# Fitting a helical minibinder to a Niabella PDZ domain-containing protein

The target was a PDZ domain-containing protein from Niabella, possibly a single domain of it: MDSFGVQKPSLKKLAHQPAIPALTIMTGDVSNIKPVDFLGGLIKSVDGLGDRSAYGLPDENGVIVINEGKGLLEQSKLHAKDVILMADGKKIESVKELLDIYHTLKNFNSIINLSIIRGQQQMEIKLKIK

The starting design was an 82-residue minibinder: MREFRRRYRQLSQQYDQVLQNYQQYSRQQLEQHYDQLERQQQQLIRFLIRRYGFDPRVFKRLEPYFMRLNRKMDELERIIRQ

The site centered on the target's loop from Asn107 to Ser110. Around it lay a helix bearing Ile101, Thr104 and Leu105, a strand beginning at Ile111, and the charged residues Asp88, Lys90 and Lys130. Residues numbered above 82 belong to the target; all others named here, including every swap, belong to the binder.

The binder met this site with its second and third helices and the loop between them. Ile45, Phe59, Leu62, Glu63 and Phe66 gathered around the target's Phe108, while Gln41 and Asn70 hydrogen-bonded to the backbone of the target's loop. All structures and effects on binding were computed, not measured. Each variant was compared with the working design, the best found up to that point.

## Helix 3 and the target's loop

The first variant carried F59L, and computed binding went down sharply. Phe59 had rested against the target's Thr104, Leu105 and Phe108, and with leucine there the binder could not be placed reliably. The smaller side chain may have left a gap that its neighbors in this design did not fill.

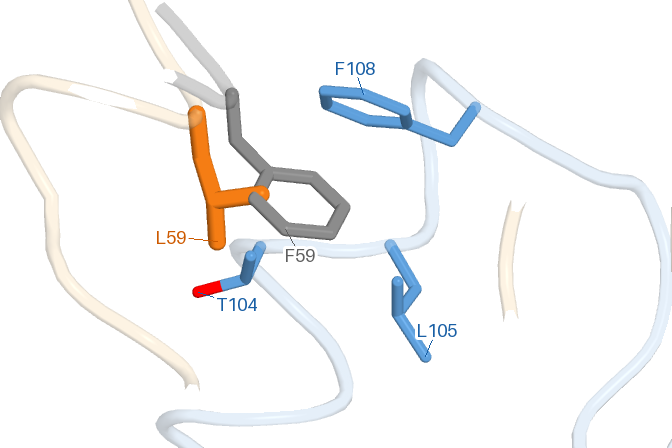
F59L beside the target's Thr104, Leu105 and Phe108, with the old side chain in gray, the new one in orange and target residues in blue. Dashes in these pictures mark polar contacts in a single prediction; some don't hold up in repeat predictions, and the text doesn't count them.

With N70Y, computed binding also fell steeply. Asn70 had hydrogen-bonded to the backbone of the target's Asn107, whereas the tyrosine variant had no dependable bound structure. A short amide probably suited this close approach to the backbone better than a long, bulky ring.

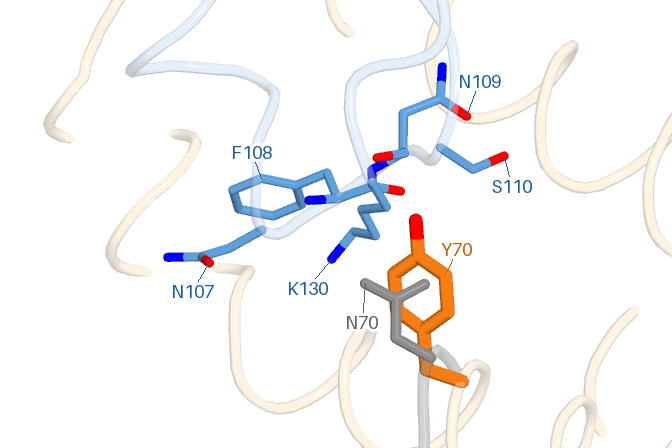
N70Y near the target's Asn107 to Ser110 and Lys130.

Combining D35E with M73K left computed binding about level. Neither acid at position 35 kept a contact with the target. Met73 had only grazed the target's Ser110 and Lys130, while Lys73 hydrogen-bonded to Asn109 and Ser110, and the binder's Gln42 gained bonds to Asp88 and Asn109. These additions brought no clear benefit, so the starting sequence remained the working design.

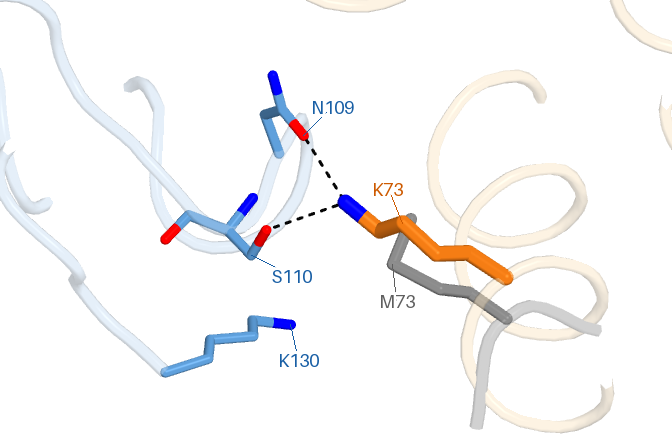
M73K with the target's Asn109, Ser110 and Lys130.

## The surface from Asp88 to Phe108

The swaps I45L and R46H together sent computed binding up by a large margin. Ile45 had lain against the target's Phe108 and Asn109; Leu45 lay against Phe108 and Leu105, a more fully nonpolar pair. Arg46 had scarcely reached the target's Asn113, but His46 rested on Asp88 and hydrogen-bonded to it. The binder's Gln41 also settled against Asn109, and Gln42 bonded to Asp88 and Asn109.

Leucine branches farther from the backbone than isoleucine, and histidine offers a hydrogen bond from a compact ring. Either could have improved the fit, and their shares could not be separated. Both entered the working design.

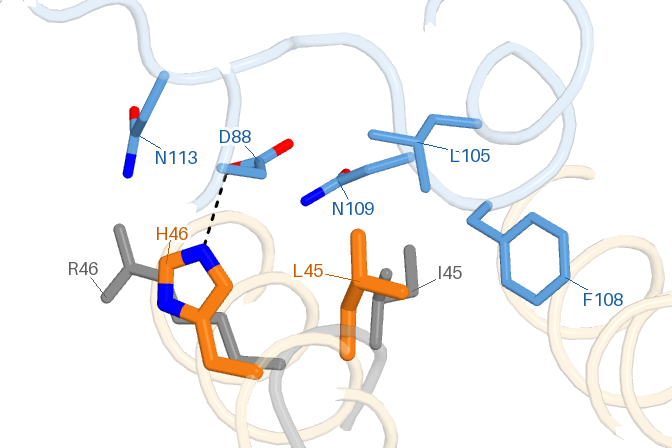
I45L and R46H among the target's Asp88, Leu105, Phe108, Asn109 and Asn113.

A variant with I49V, F59I and F66H took computed binding far down, and no reliable complex emerged. Ile49 had been only marginally in touch with the target's Asp88, but both phenylalanines had pressed on Phe108. Making one smaller and the other more polar at once may have stripped too much from around that ring.

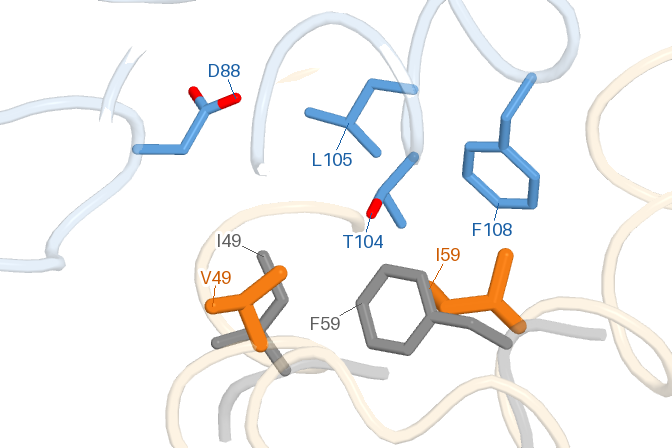
F59I and I49V with the target's Asp88, Thr104, Leu105 and Phe108.

Three swaps to leucine, E63L, F66L and E77L, produced another large drop in computed binding. Glu63 had hydrogen-bonded to the target's Asn107, Phe66 had leaned on Phe108, and Glu77 had formed a salt bridge with Lys130. Leucine can supply neither polar interaction and has less surface than phenylalanine. The variant's position on the target was uncertain, so the most costly change could not be identified.

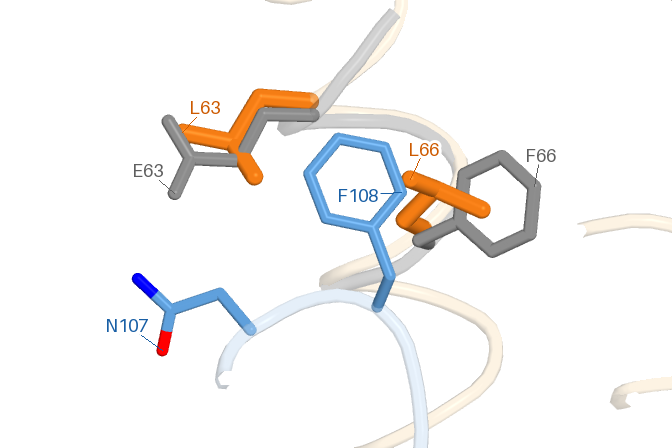
E63L and F66L, laid onto the earlier design's pose, near the target's Asn107 and Phe108.

For Q42V, L62F and F66N together, computed binding went down heavily, again without a trustworthy bound structure. Gln42 had bonded to the target's Asp88 and Asn109 while lying against Ile111, and valine cannot make those bonds. Asparagine at 66 replaced a nonpolar partner of Phe108 with a small polar one. Leu62 had hardly touched Phe108, and the effect of enlarging it could not be read from this combination.

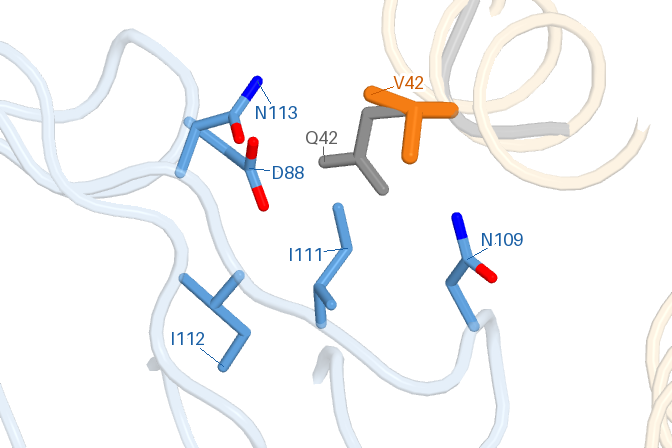
Q42V, laid onto the earlier design's pose, with the target's Asp88, Asn109 and Ile111 to Asn113.

## The polar rim

Pairing H46N with N70K lowered computed binding greatly. Asn46 kept no lasting contact where histidine had held the target's Asp88. Lys70 gave up the bond to the Asn107 backbone and lay against the target's Lys130, bringing two positive charges together. The binder's Glu38 and Gln42 also lost their bonds to Ser110 and Asp88, respectively. Lost hydrogen bonds and charge repulsion were both plausible causes.

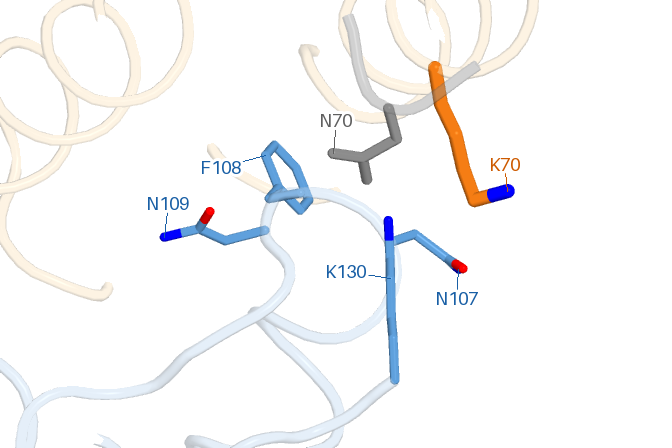
N70K near the target's Asn107, Phe108, Asn109 and Lys130.

When M73K was made alone, computed binding went down. Lysine replaced methionine's faint contacts with a hydrogen bond to the target's Ser110. Elsewhere, however, the binder's Glu77 lost its salt bridge with Lys130, and Gln41 and His46 no longer packed against Asn109 and Asp88. In this setting, one new bond apparently did not repay those losses.

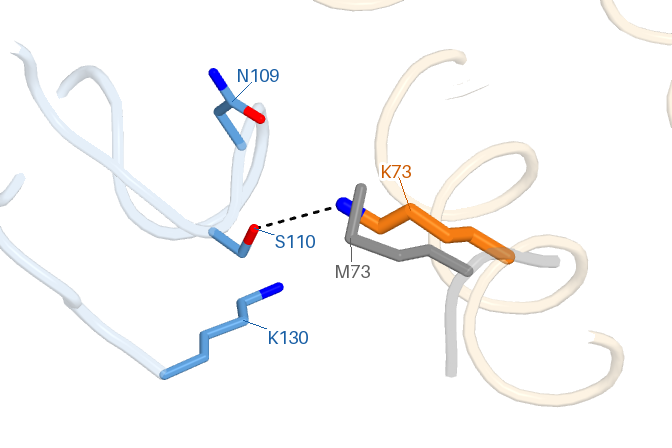
M73K beside the target's Asn109, Ser110 and Lys130.

The single swap Q41L cut computed binding severely. Gln41 had hydrogen-bonded to the backbone of the target's Phe108 and rested on Asn109; leucine only brushed the two. The binder's Leu48 and Asn70 found new contacts with Phe108, but the Glu77 salt bridge and the packing of His46 disappeared. Although it bordered an aromatic ring, position 41 seemed to need a polar group for the backbone.

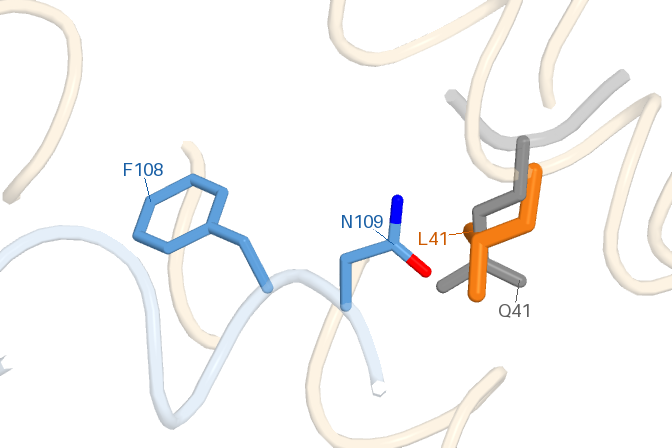
Q41L next to the target's Phe108 and Asn109.

## The nonpolar patch and its margins

With L45F, computed binding dropped a long way. Leu45 had fitted against the target's Leu105 and Phe108, and the phenylalanine variant gave no convincing complex. Since both isoleucine and leucine had been accommodated here, the rigid ring was probably too large for the space.

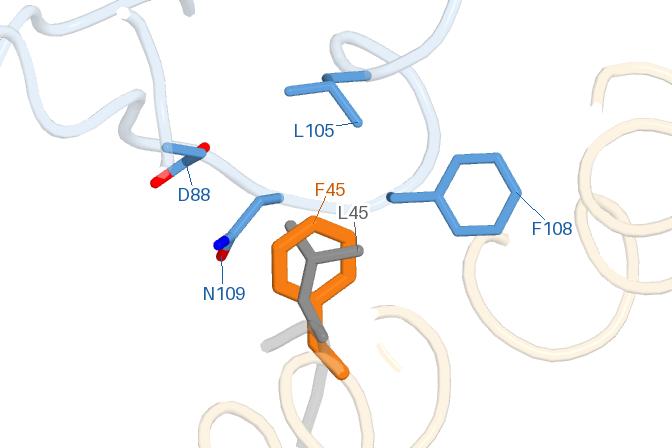
L45F with the target's Asp88, Leu105, Phe108 and Asn109.

Made on its own, L62F drove computed binding strongly up. The contacts did little to explain this: both side chains only skimmed the target's Phe108, and the sole addition was between the binder's Phe54 and the target's Gly89. The ring may have improved packing inside the binder, steadying the residues that faced the target. Phe62 joined the working design, and its earlier appearance with Q42V and F66N showed how a combination can hide a useful swap.

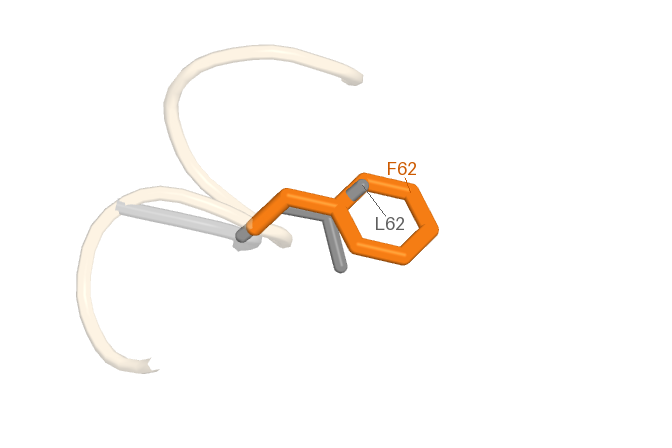
L62F, with no target residue close enough to be drawn.

After F62Y and D74L, computed binding went down substantially. Tyr62 stayed as remote from the target's Phe108 as Phe62 had been, while Leu74 lost the salt bridge that aspartate had made with Lys130. The binder's Phe54 left Gly89, and Glu38 lost a backbone hydrogen bond with Asn109. The missing charge pair, an awkwardly placed tyrosine hydroxyl, or both could have been responsible.

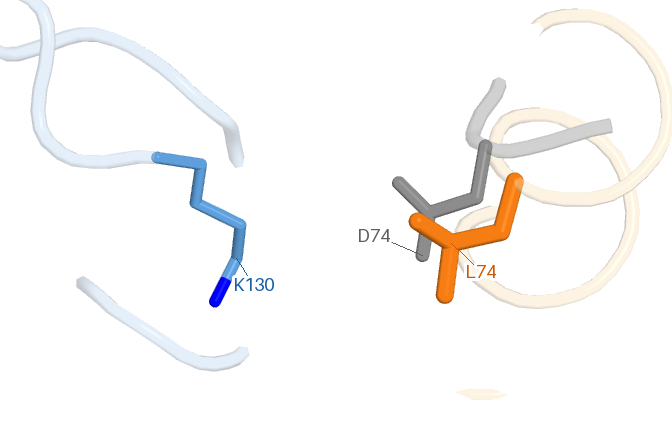
D74L and the target's Lys130.

The pair Q42G and F54Y brought a steep decline in computed binding. Glycine surrendered the bonds from Gln42 to the target's Asp88 and Asn109, along with its packing on Ile111; it also tends to destabilize helices. Tyr54 kept the ring's contacts with Lys90 and Ile101, left Gly89 and bonded to the Asp88 backbone. Whatever that bond was worth, it did not rescue the pair.

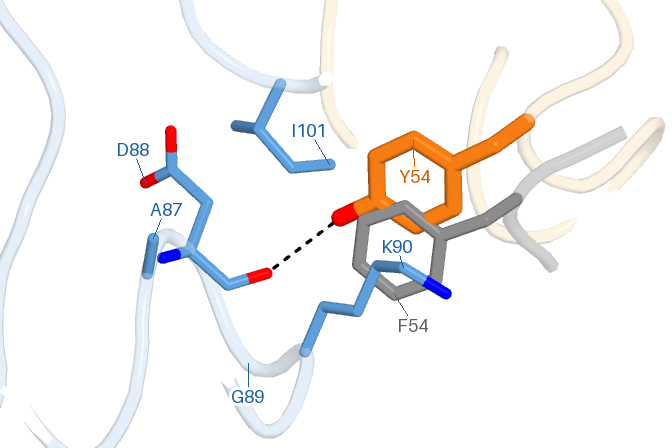
F54Y near the target's Ala87 to Lys90 and Ile101.

With Q41E and F54L, computed binding fell markedly and the binder's placement became uncertain. Glutamate lacks the amide NH₂ that Gln41 probably offered to the target's Phe108 backbone. Leucine presents less surface than the ring that had spanned Gly89, Lys90 and Ile101. Either change might account for the loss.

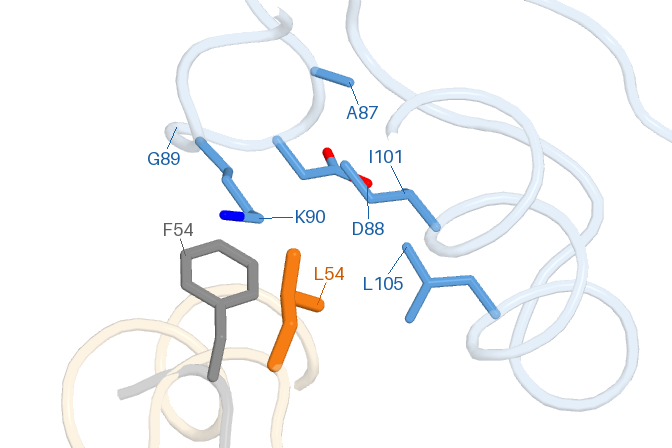
F54L with the target's Ala87 to Lys90, Ile101 and Leu105.

Bringing D35E, F59L and M73K together made computed binding go up. Position 35 still made no lasting contact. Leu59 retained only the target's Phe108, but the binder's Phe54 left Gly89 and took up Thr104 and Leu105, and Pro56 also reached Thr104. Lys73 lay against Ser110, as methionine had, and added hydrogen bonds to it and Asn109.

All three swaps were carried forward, although none had helped in earlier variants. Neighbors now covered the surface that Phe59 vacated, perhaps aided by Phe62, which may explain why leucine was tolerated this time. The gain could not be assigned to any one swap.

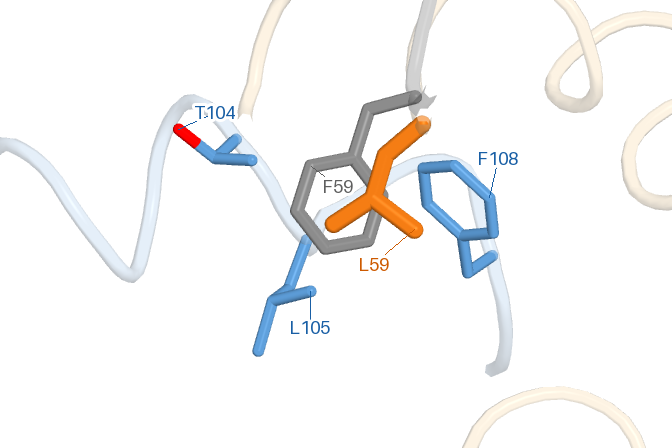
F59L shown with the target's Thr104, Leu105 and Phe108.

The combination of Q42Y, I49K and E77D pushed computed binding far down. Tyr42 bonded to the target's Asp88 and Asn113 and packed more widely than glutamine, though it lost the bond to Asn109. Lys49 formed a salt bridge with Asp88, which isoleucine had only grazed. Against these gains, the shorter Asp77 no longer paired with Lys130, and the binder's Glu38 and Gln41 lost contacts with Asn109, Glu38 also leaving Ile111. The new contacts may have come at the expense of the fit along the target's loop.

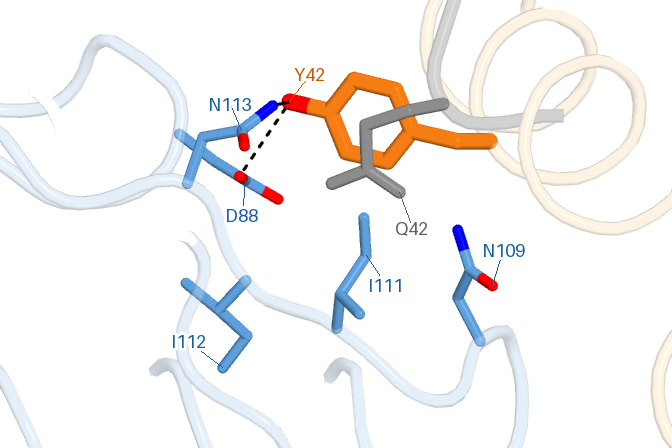
Q42Y among the target's Asp88, Asn109 and Ile111 to Asn113.

## The resulting complex

The best design overall carried D35E, I45L, R46H, F59L, L62F and M73K. Its computed binding was far above that of the starting design, and its interface was predicted with confidence.

Its sequence was: MREFRRRYRQLSQQYDQVLQNYQQYSRQQLEQHYEQLERQQQQLLHFLIRRYGFDPRVLKRFEPYFMRLNRKKDELERIIRQ

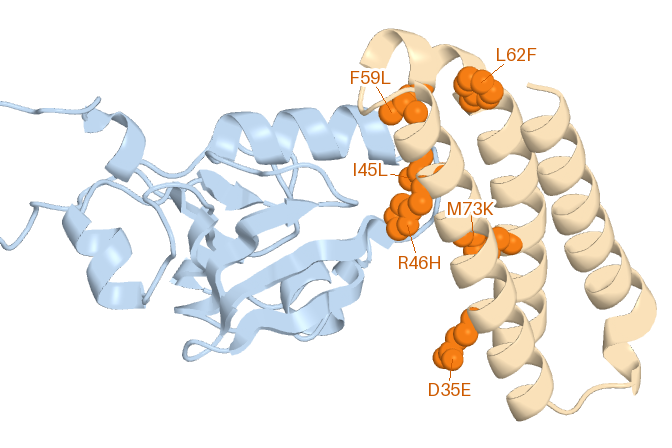
The whole final complex, with the target in pale blue, the binder in pale orange and the side chains that differ from the start as orange spheres.

## What the target asks of a binder

The predictions favor a close nonpolar fit around the target's Phe108 and Leu105. That means leucine at binder position 45 and phenylalanine at 62, the latter probably acting indirectly. They also favor keeping Phe54 and Phe66, though these were only changed alongside other residues. Leucine at 59 appears acceptable when neighbors cover Thr104 and Leu105.

Around this patch, the predictions favor polar side chains of matching reach. The clearest cases are Gln41 and Asn70, which bond to the backbone of the target's loop. Evidence from combined swaps supports Gln42 and His46 toward Asp88, Glu63 toward Asn107, and Asp74 and Glu77 toward Lys130. The value of Lys73 depends on the surrounding sequence.

The changes to avoid, by these predictions, are an aromatic ring at 45 or 70, a nonpolar side chain at 41 and, less certainly, a lysine at 70 or the loss of an acid facing Lys130. A new hydrogen bond or salt bridge should always be weighed against the contacts that disappear with it.